Designing an antibody Fv against the toxin RelE

The target is the addiction module toxin RelE from the Parcubacteria group: MPTLEKLLFKFNKEDRKILEYLISRIASPNWQSLNIKKLKGYQDIFRLRKGKIRIIFIKIGKNIRIINIERRKENTYNL

The starting binder is an antibody Fv: VH: QVQLQQSGTELMRPGASVKISCKAFGYTFTDHKMNWMKQRPGQGLDWIGYIYPYDGDTTNNRKFKGKATLTVDRSSSTAYMELSSLTSEDSAVYYCARYSALTRSLDYWGQGTLVTVSA VL: DIVLTQSPTYLAVSLGQRATISCRASESVYLFDMNDLHWYQQKPGQPPKLLIYRASNLASGIPARFSGSGSRTDFTLTINPVETDDVATYYCQQSLKIPNTFGSGTKLEIK

Predicted structure:
Amino acid sequence: MPTLEKLLFKFNKEDRKILEYLISRIASPNWQSLNIKKLKGYQDIFRLRKGKIRIIFIKIGKNIRIINIERRKENTYNL
Amino acid sequence: QVQLQQSGTELMRPGASVKISCKAFGYTFTDHKMNWMKQRPGQGLDWIGYIYPYDGDTTNNRKFKGKATLTVDRSSSTAYMELSSLTSEDSAVYYCARYSALTRSLDYWGQGTLVTVSA
Amino acid sequence: DIVLTQSPTYLAVSLGQRATISCRASESVYLFDMNDLHWYQQKPGQPPKLLIYRASNLASGIPARFSGSGSRTDFTLTINPVETDDVATYYCQQSLKIPNTFGSGTKLEIK
Repeated sequence: MPTLEKLLFKFNKEDRKILEYLISRIASPNWQSLNIKKLKGYQDIFRLRKGKIRIIFIKIGKNIRIINIERRKENTYNL
Repeated sequence: QVQLQQSGTELMRPGASVKISCKAFGYTFTDHKMNWMKQRPGQGLDWIGYIYPYDGDTTNNRKFKGKATLTVDRSSSTAYMELSSLTSEDSAVYYCARYSALTRSLDYWGQGTLVTVSA
Repeated sequence: DIVLTQSPTYLAVSLGQRATISCRASESVYLFDMNDLHWYQQKPGQPPKLLIYRASNLASGIPARFSGSGSRTDFTLTINPVETDDVATYYCQQSLKIPNTFGSGTKLEIK
């Protein structure tokens, strides 16, 4: 799995600030106001949504590992 | 290093219950889920479920609903599995195994506990 | 549930040759550049031992003659060269979805 630094490297300064904030919130005990869902049927995989940003992470108790970060495009077709 | 030590062989009668243990050494017990597997003689492996020792949260395979109950004692770094209403179908070797979030695999296994249920 | 089908069930290989064991998943075990498919070795009277995690990563302390490949639904464990210490049963396992499931096993023998 890529390191968090490697995942963030592909984003500009503004996006990195937002992502670092969201990651710090994921690591905190309080997820109020965050749009986080456990992916149903998957083992310990969660998705945070904020606007077009998607953060995919593994959570076991207080242990968190970010596995993917995406910025969704509005009209992307992956056929 | 990391070691999981399971309780010894259990010779049981039908209808009884048995509680087997898995004591963890060499790592922080509350940082890893503990998984349990069943292996009947000469057969493959069935995943029973896991427990997260930090908060006691469990997830069980529906195949073992009502059969297996998973608990932990954090003070002794020990996981337990209780099998209820034993039948001959429960005769097997039972393994505990540590889950690693990094590898997403079962990286260390106990030596196994043989449970024999005789009619 | 994801069914893992291993082939062959039994495999006899000459010392020093290559052994190839297949695991096919009924559903993809791939998510975000990750294949949650693992390989274990079990010798008689012993617990399983992790060999390969996430399709292709060699576990700590495992000799380099073990390797894994594949993606999504089709996976291969390769042992090259086969040594006498490799006589065992090999299982694949997926940890992507609940319930976790194991393959039916492949028993390797030296001919």

The site includes the target's G41–D44 loop, its N-terminal M1, and strands bearing I56, I58, I60 and N68. Numbering is sequential along each chain. Binder residues are marked VH or VL, and unmarked residues are the target's. Nothing here is measured: every structure and effect is predicted.

The first variant combines VH R104K, VL F32T and VL L96S. The arginine bonds to Q43's backbone and contacts I45 and I58, the phenylalanine meets I56 and N68, and the leucine rests on Y42. Together, the replacements shift predicted binding very unfavorably. No reliable pose emerges, perhaps because three packing side chains shrink at once.

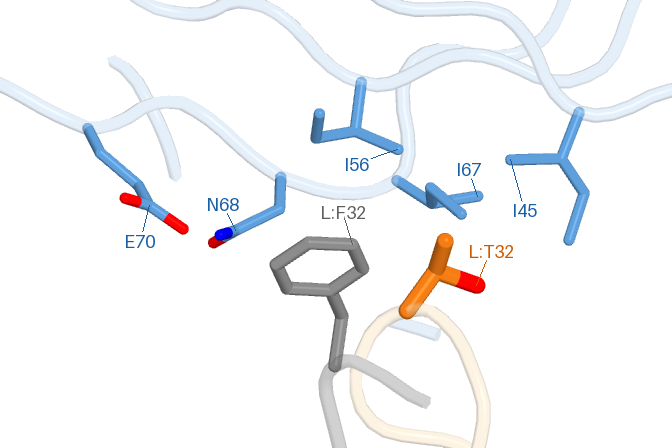
VL F32T overlaid on the earlier pose near I56, I67 and N68, with the old side chain gray, the new orange and the target blue. Dashes in these pictures mark polar contacts in a single prediction; the text follows the consensus of the predictions, so the two can differ.

Next come VH Y50L, VH Y99K and VL S95R. Both tyrosines lie against Q43, the second also against I60, while the serine grazes Q43. The predicted hold is much looser. The binder finds no convincing placement, possibly because two rings give way and positive charges crowd around Q43.

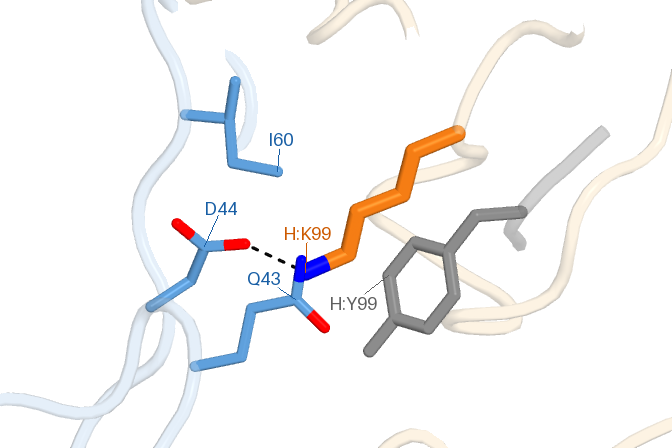
VH Y99K near Q43, D44 and I60.

VH A101S and VL F32Y alter an alanine beside I60 and the ring on I56 and N68. With both in place, the binder is predicted to outperform the running best, and both carry forward. The serine keeps I60, while the tyrosine also reaches I67 and L79. Broader packing may help, though neither replacement is tested alone.

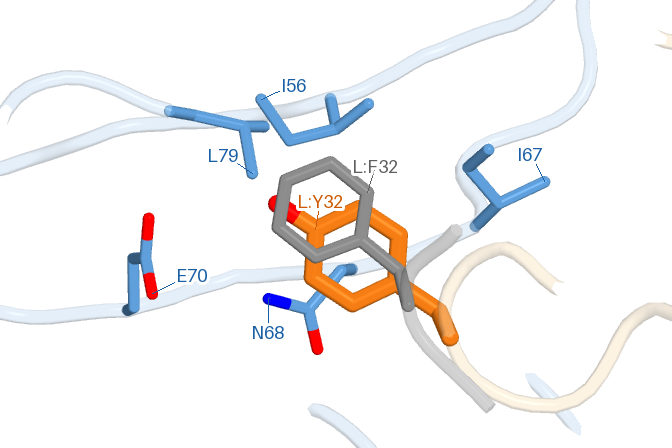
VL F32Y among I56, I67, N68 and L79.

Consider VH K33D, VH Y52R and VH S105A. The lysine salt-bridges D44, the tyrosine bonds to G61's backbone, both touch I60, and the serine has no steady partner. This set improves predicted binding and becomes the running best. VH D33 now hydrogen-bonds to Q43, and VH R52 to its backbone. VH Y50 gains a hydrogen bond to K38 and VH D57 a salt bridge with it. These gains seemingly outweigh the lost D44 bridge, the lost bond from VH R104 to Q43, and the like charges of VH R52 and K38 sitting close.

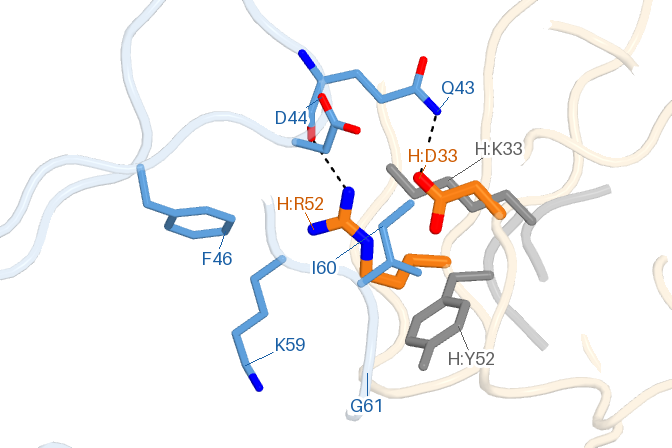
VH Y52R and VH K33D near Q43, D44, I60 and G61.

VH N35D, VH Y99F and VL D33E follow. The asparagine brushes Q43, the tyrosine bonds to D44 and contacts I60, and the aspartate skims M1 and P2. Placed in the running best, they shift predicted binding favorably, and all are kept. VH D35 and VL N100 hydrogen-bond to Q43, VH F99 covers Q43, D44 and I60, and VL E33 pairs backbones with M1. A glutamine amide both donates and accepts hydrogen bonds, so surrounding it with polar partners plausibly helps.

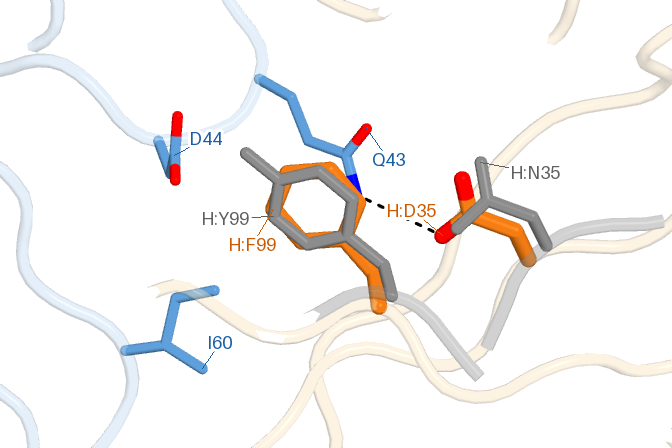
VH Y99F and VH N35D around Q43, D44 and I60.

In VH T30V, VH D57V and VH L102D, the threonine grazes I60 and G61, the aspartate bridges to K38, and the leucine brushes M1 and R65. The predicted hold is neither tighter nor looser, so the running best stands. The K38 bridge disappears as VH D102 forms one with R65, and the two may cancel.

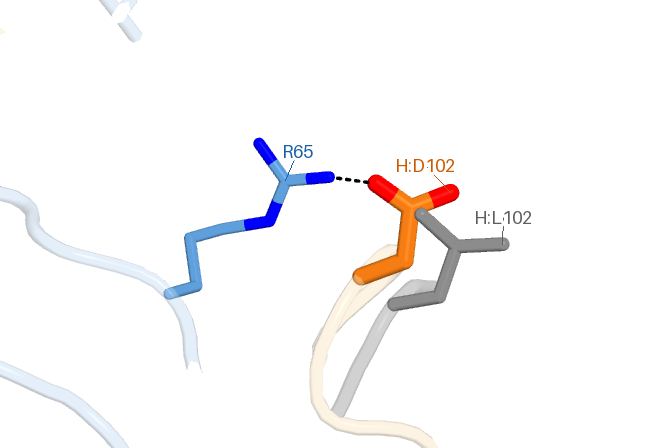
VH L102D beside R65.

Now take VH T30D, VH D33W and VL Y32D. The threonine makes only glancing contact, the aspartate bonds to Q43, and the tyrosine covers I56, I67 and N68. This binder is predicted to underperform the running best by far. Its pose is uncertain, but tryptophan may crowd Q43, and aspartate is an unlikely partner for isoleucines.

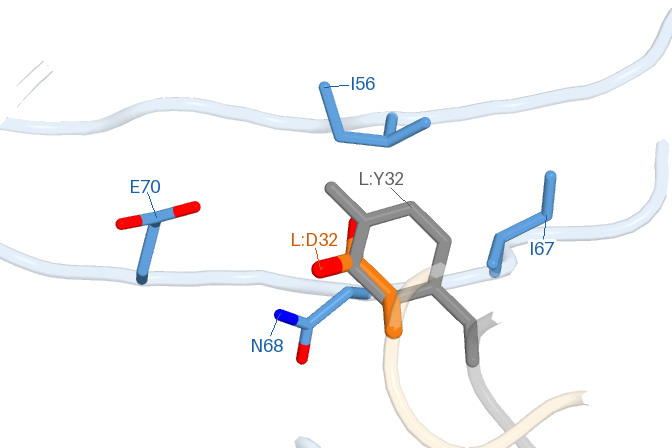
VL Y32D near I56, I67 and N68.

Consider VH D33V, VH S101L and VL N100V, where the aspartate and asparagine bond to Q43 and the serine touches I60. Predicted binding worsens greatly. The leucine spreads across I58, I60 and N63 to R65, but valine side chains cannot hydrogen-bond, and VH D31 loses its bonds to K62 and N63. Added packing apparently fails to repay the polar losses.

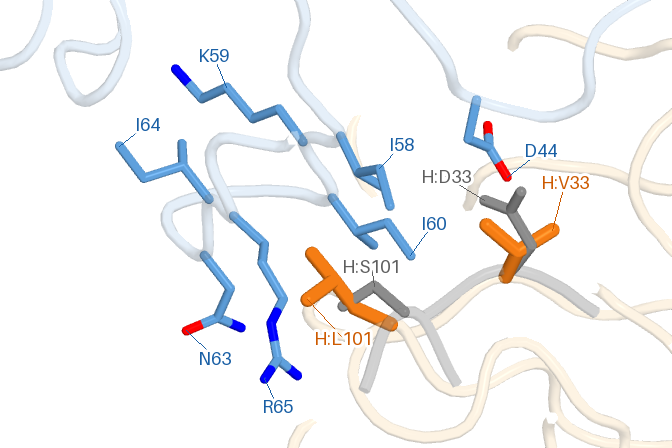
VH S101L and VH D33V near I58, I60, N63 and R65.

VH D33W, VH F99A and VL E33D replace a Q43 bonding partner, the ring over Q43, D44 and I60, and the glutamate at M1 and P2. The predicted shift in binding is strongly unfavorable. No dependable pose results, and extra bulk at one position probably cannot stand in for a ring removed at another.

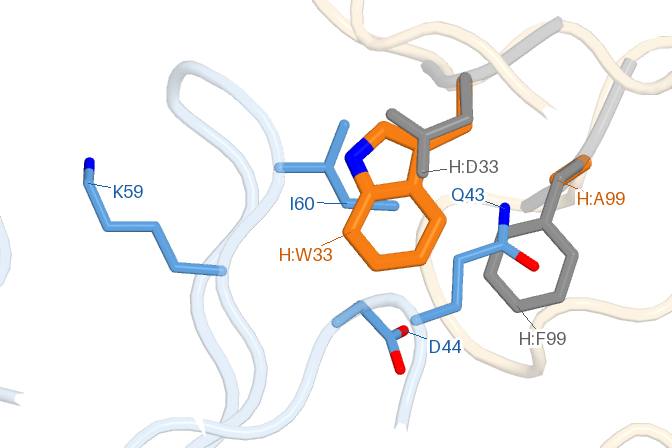
VH D33W and VH F99A overlaid on the earlier pose near Q43, D44 and I60.

With VH D33R, VH Y50Q and VL L96P, the outgoing aspartate bonds to Q43, the tyrosine bonds to K38, and the leucine lies on Y42. The predicted hold is far looser. The arginine bridges to D44 and the proline keeps Y42, but the tyrosine's K38 bond goes, as do the Q43 bonds from VH positions 33 and 35. The new salt bridge appears to be a poor trade.

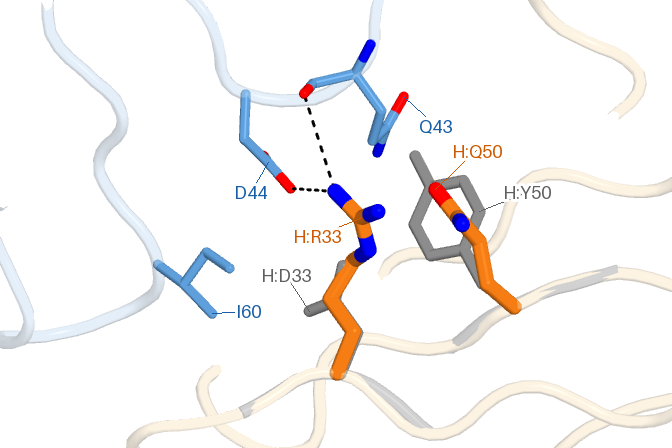
VH D33R and VH Y50Q near Q43, D44 and I60, with the old binder overlaid on the new pose.

VH D31E and VH F99I change an aspartate bonded to K62 and N63, and the ring over Q43, D44 and I60. The variant is predicted to match the running best and is not adopted. The glutamate keeps the K62 bond, the isoleucine makes only light contact, and VH S101 gains a bond to R65. A ring at VH 99 therefore seems dispensable in this combination.

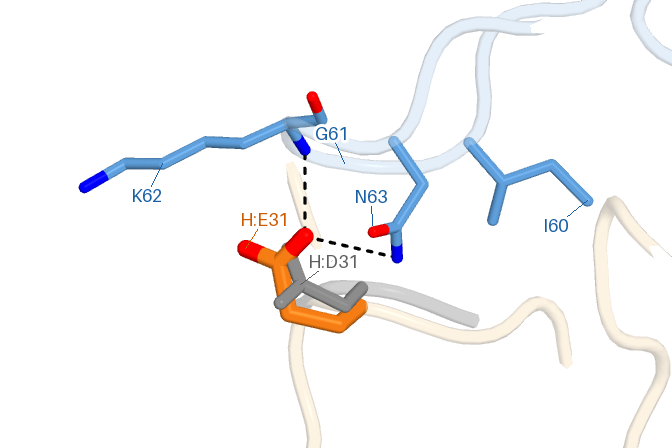
VH D31E beside G61, K62 and N63.

Consider VH D35L and VL M34V. The aspartate bonds to Q43, and the methionine spans M1, I58 and I67. Predicted binding becomes much worse. Leucine cannot supply that bond, the shorter valine reaches only M1, and VL E33 lets go of M1 and P2. Either replacement could be responsible.

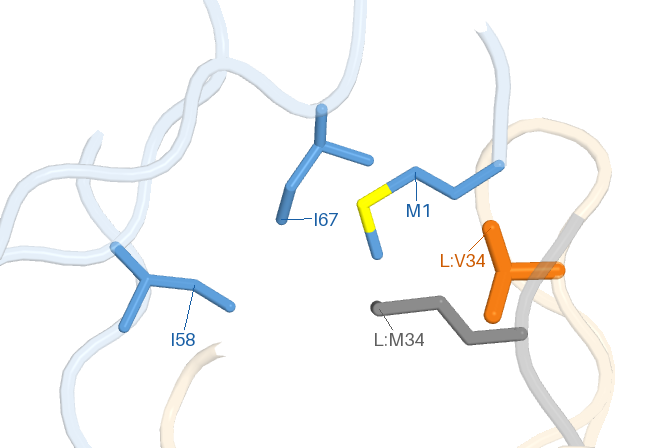
VL M34V near M1, I58 and I67.

VH D33Q and VH R52T replace two residues that bond to Q43 and flank I60. They shift predicted binding sharply for the worse. The glutamine retains only I60, the threonine hardly reaches the target, and VH D35 also loses Q43. Polarity alone seems insufficient without suitable reach and geometry.

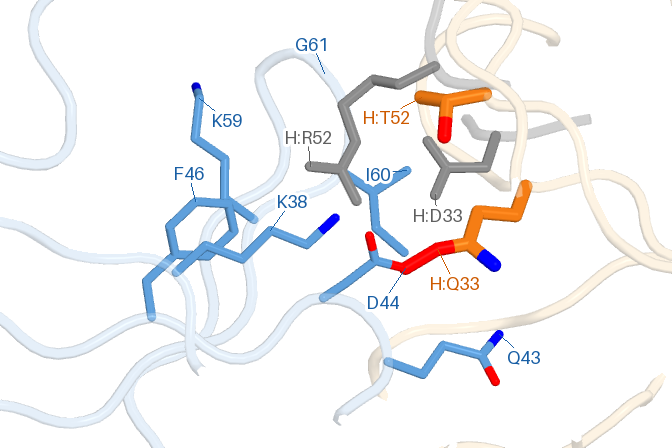
VH R52T and VH D33Q near Q43, D44 and I60.

Next are VH R52Q, VH F99A and VL I98D. The arginine bonds to Q43's backbone, the phenylalanine covers Q43, D44 and I60, and the isoleucine lines G41 to Q43, pairing backbones with G41. The predicted hold loosens greatly. Without a trustworthy pose the cause is unclear, though all three supported the same loop.

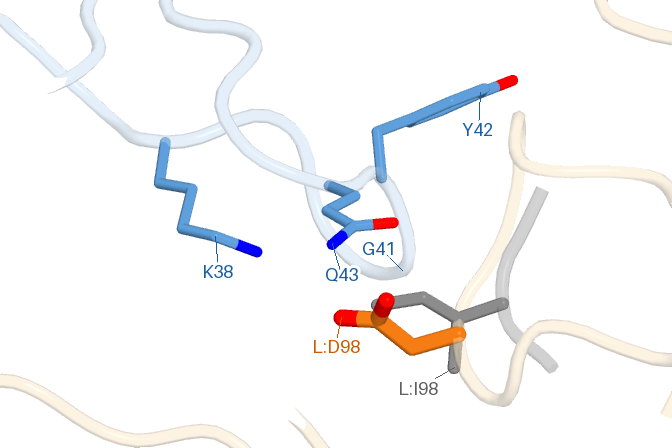
VL I98D near G41, Y42 and Q43.

VH D31I, VH D33K and VL Y32F replace an aspartate bonded to K62 and N63, another bonded to Q43, and the tyrosine on I56, I67 and N68. The binder is predicted to fall far below the running best. The phenylalanine keeps those contacts, and the lysine engages both Q43 and D44. However, the bonds from VH 31 to K62, VH D35 to Q43 and VL E33 to M1 vanish. The restored lysine may suit its original neighbors better than these.

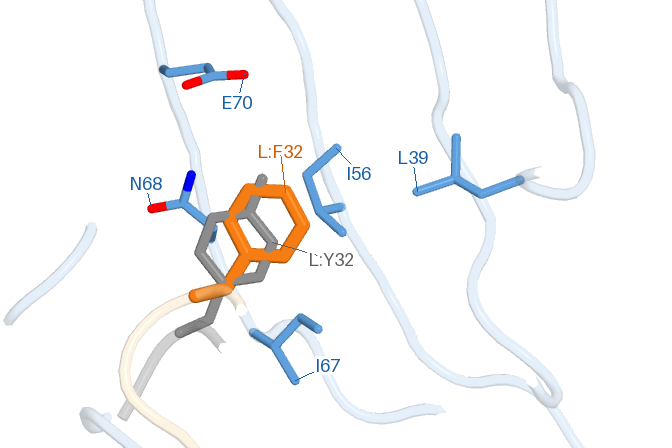
VL Y32F beside I56, I67 and N68.

The overall best is the fifth variant, predicted to bind far better than the start, with a confidently modelled interface. It carries VH K33D, N35D, Y52R, Y99F, A101S and S105A, with VL F32Y and D33E: VH: QVQLQQSGTELMRPGASVKISCKAFGYTFTDHDMDWMKQRPGQGLDWIGYIRPYDGDTTNNRKFKGKATLTVDRSSSTAYMELSSLTSEDSAVYYCARFSSLTRALDYWGQGTLVTVSA VL: DIVLTQSPTYLAVSLGQRATISCRASESVYLYEMNDLHWYQQKPGQPPKLLIYRASNLASGIPARFSGSGSRTDFTLTINPVETDDVATYYCQQSLKIPNTFGSGTKLEIK

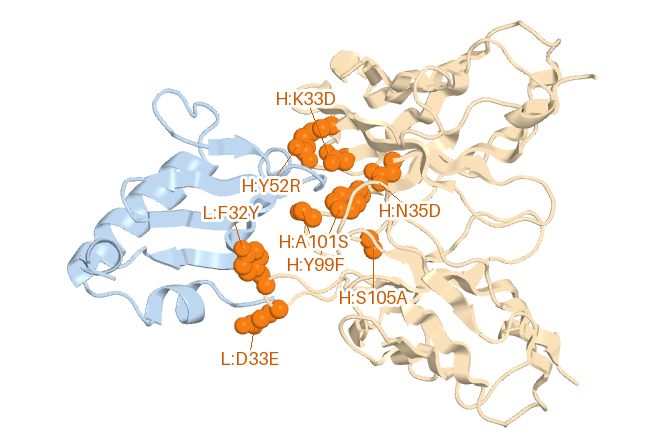
The final complex, with the target pale blue, the binder pale orange and side chains differing from the start as orange spheres.

The predictions favor a hydrogen-bond network around Q43, built from aspartates at VH 33 and 35, arginine at VH 52 and asparagine at VL 100. They favor substantial nonpolar side chains beside it: tyrosine at VH 50, phenylalanine or perhaps isoleucine at VH 99, and leucine and isoleucine at VL 96 and 98. An aromatic at VL 32 and methionine at VL 34 cover the target's I56, I58 and I67, while VH R104 pairs with D44 and an acid at VH 31 holds K62.

They disfavor trading Q43 bonds for bulk or for another salt bridge, and shrinking the side chains over the isoleucines. Since replacements always come in groups, these preferences are firmer for the combination than for any single position.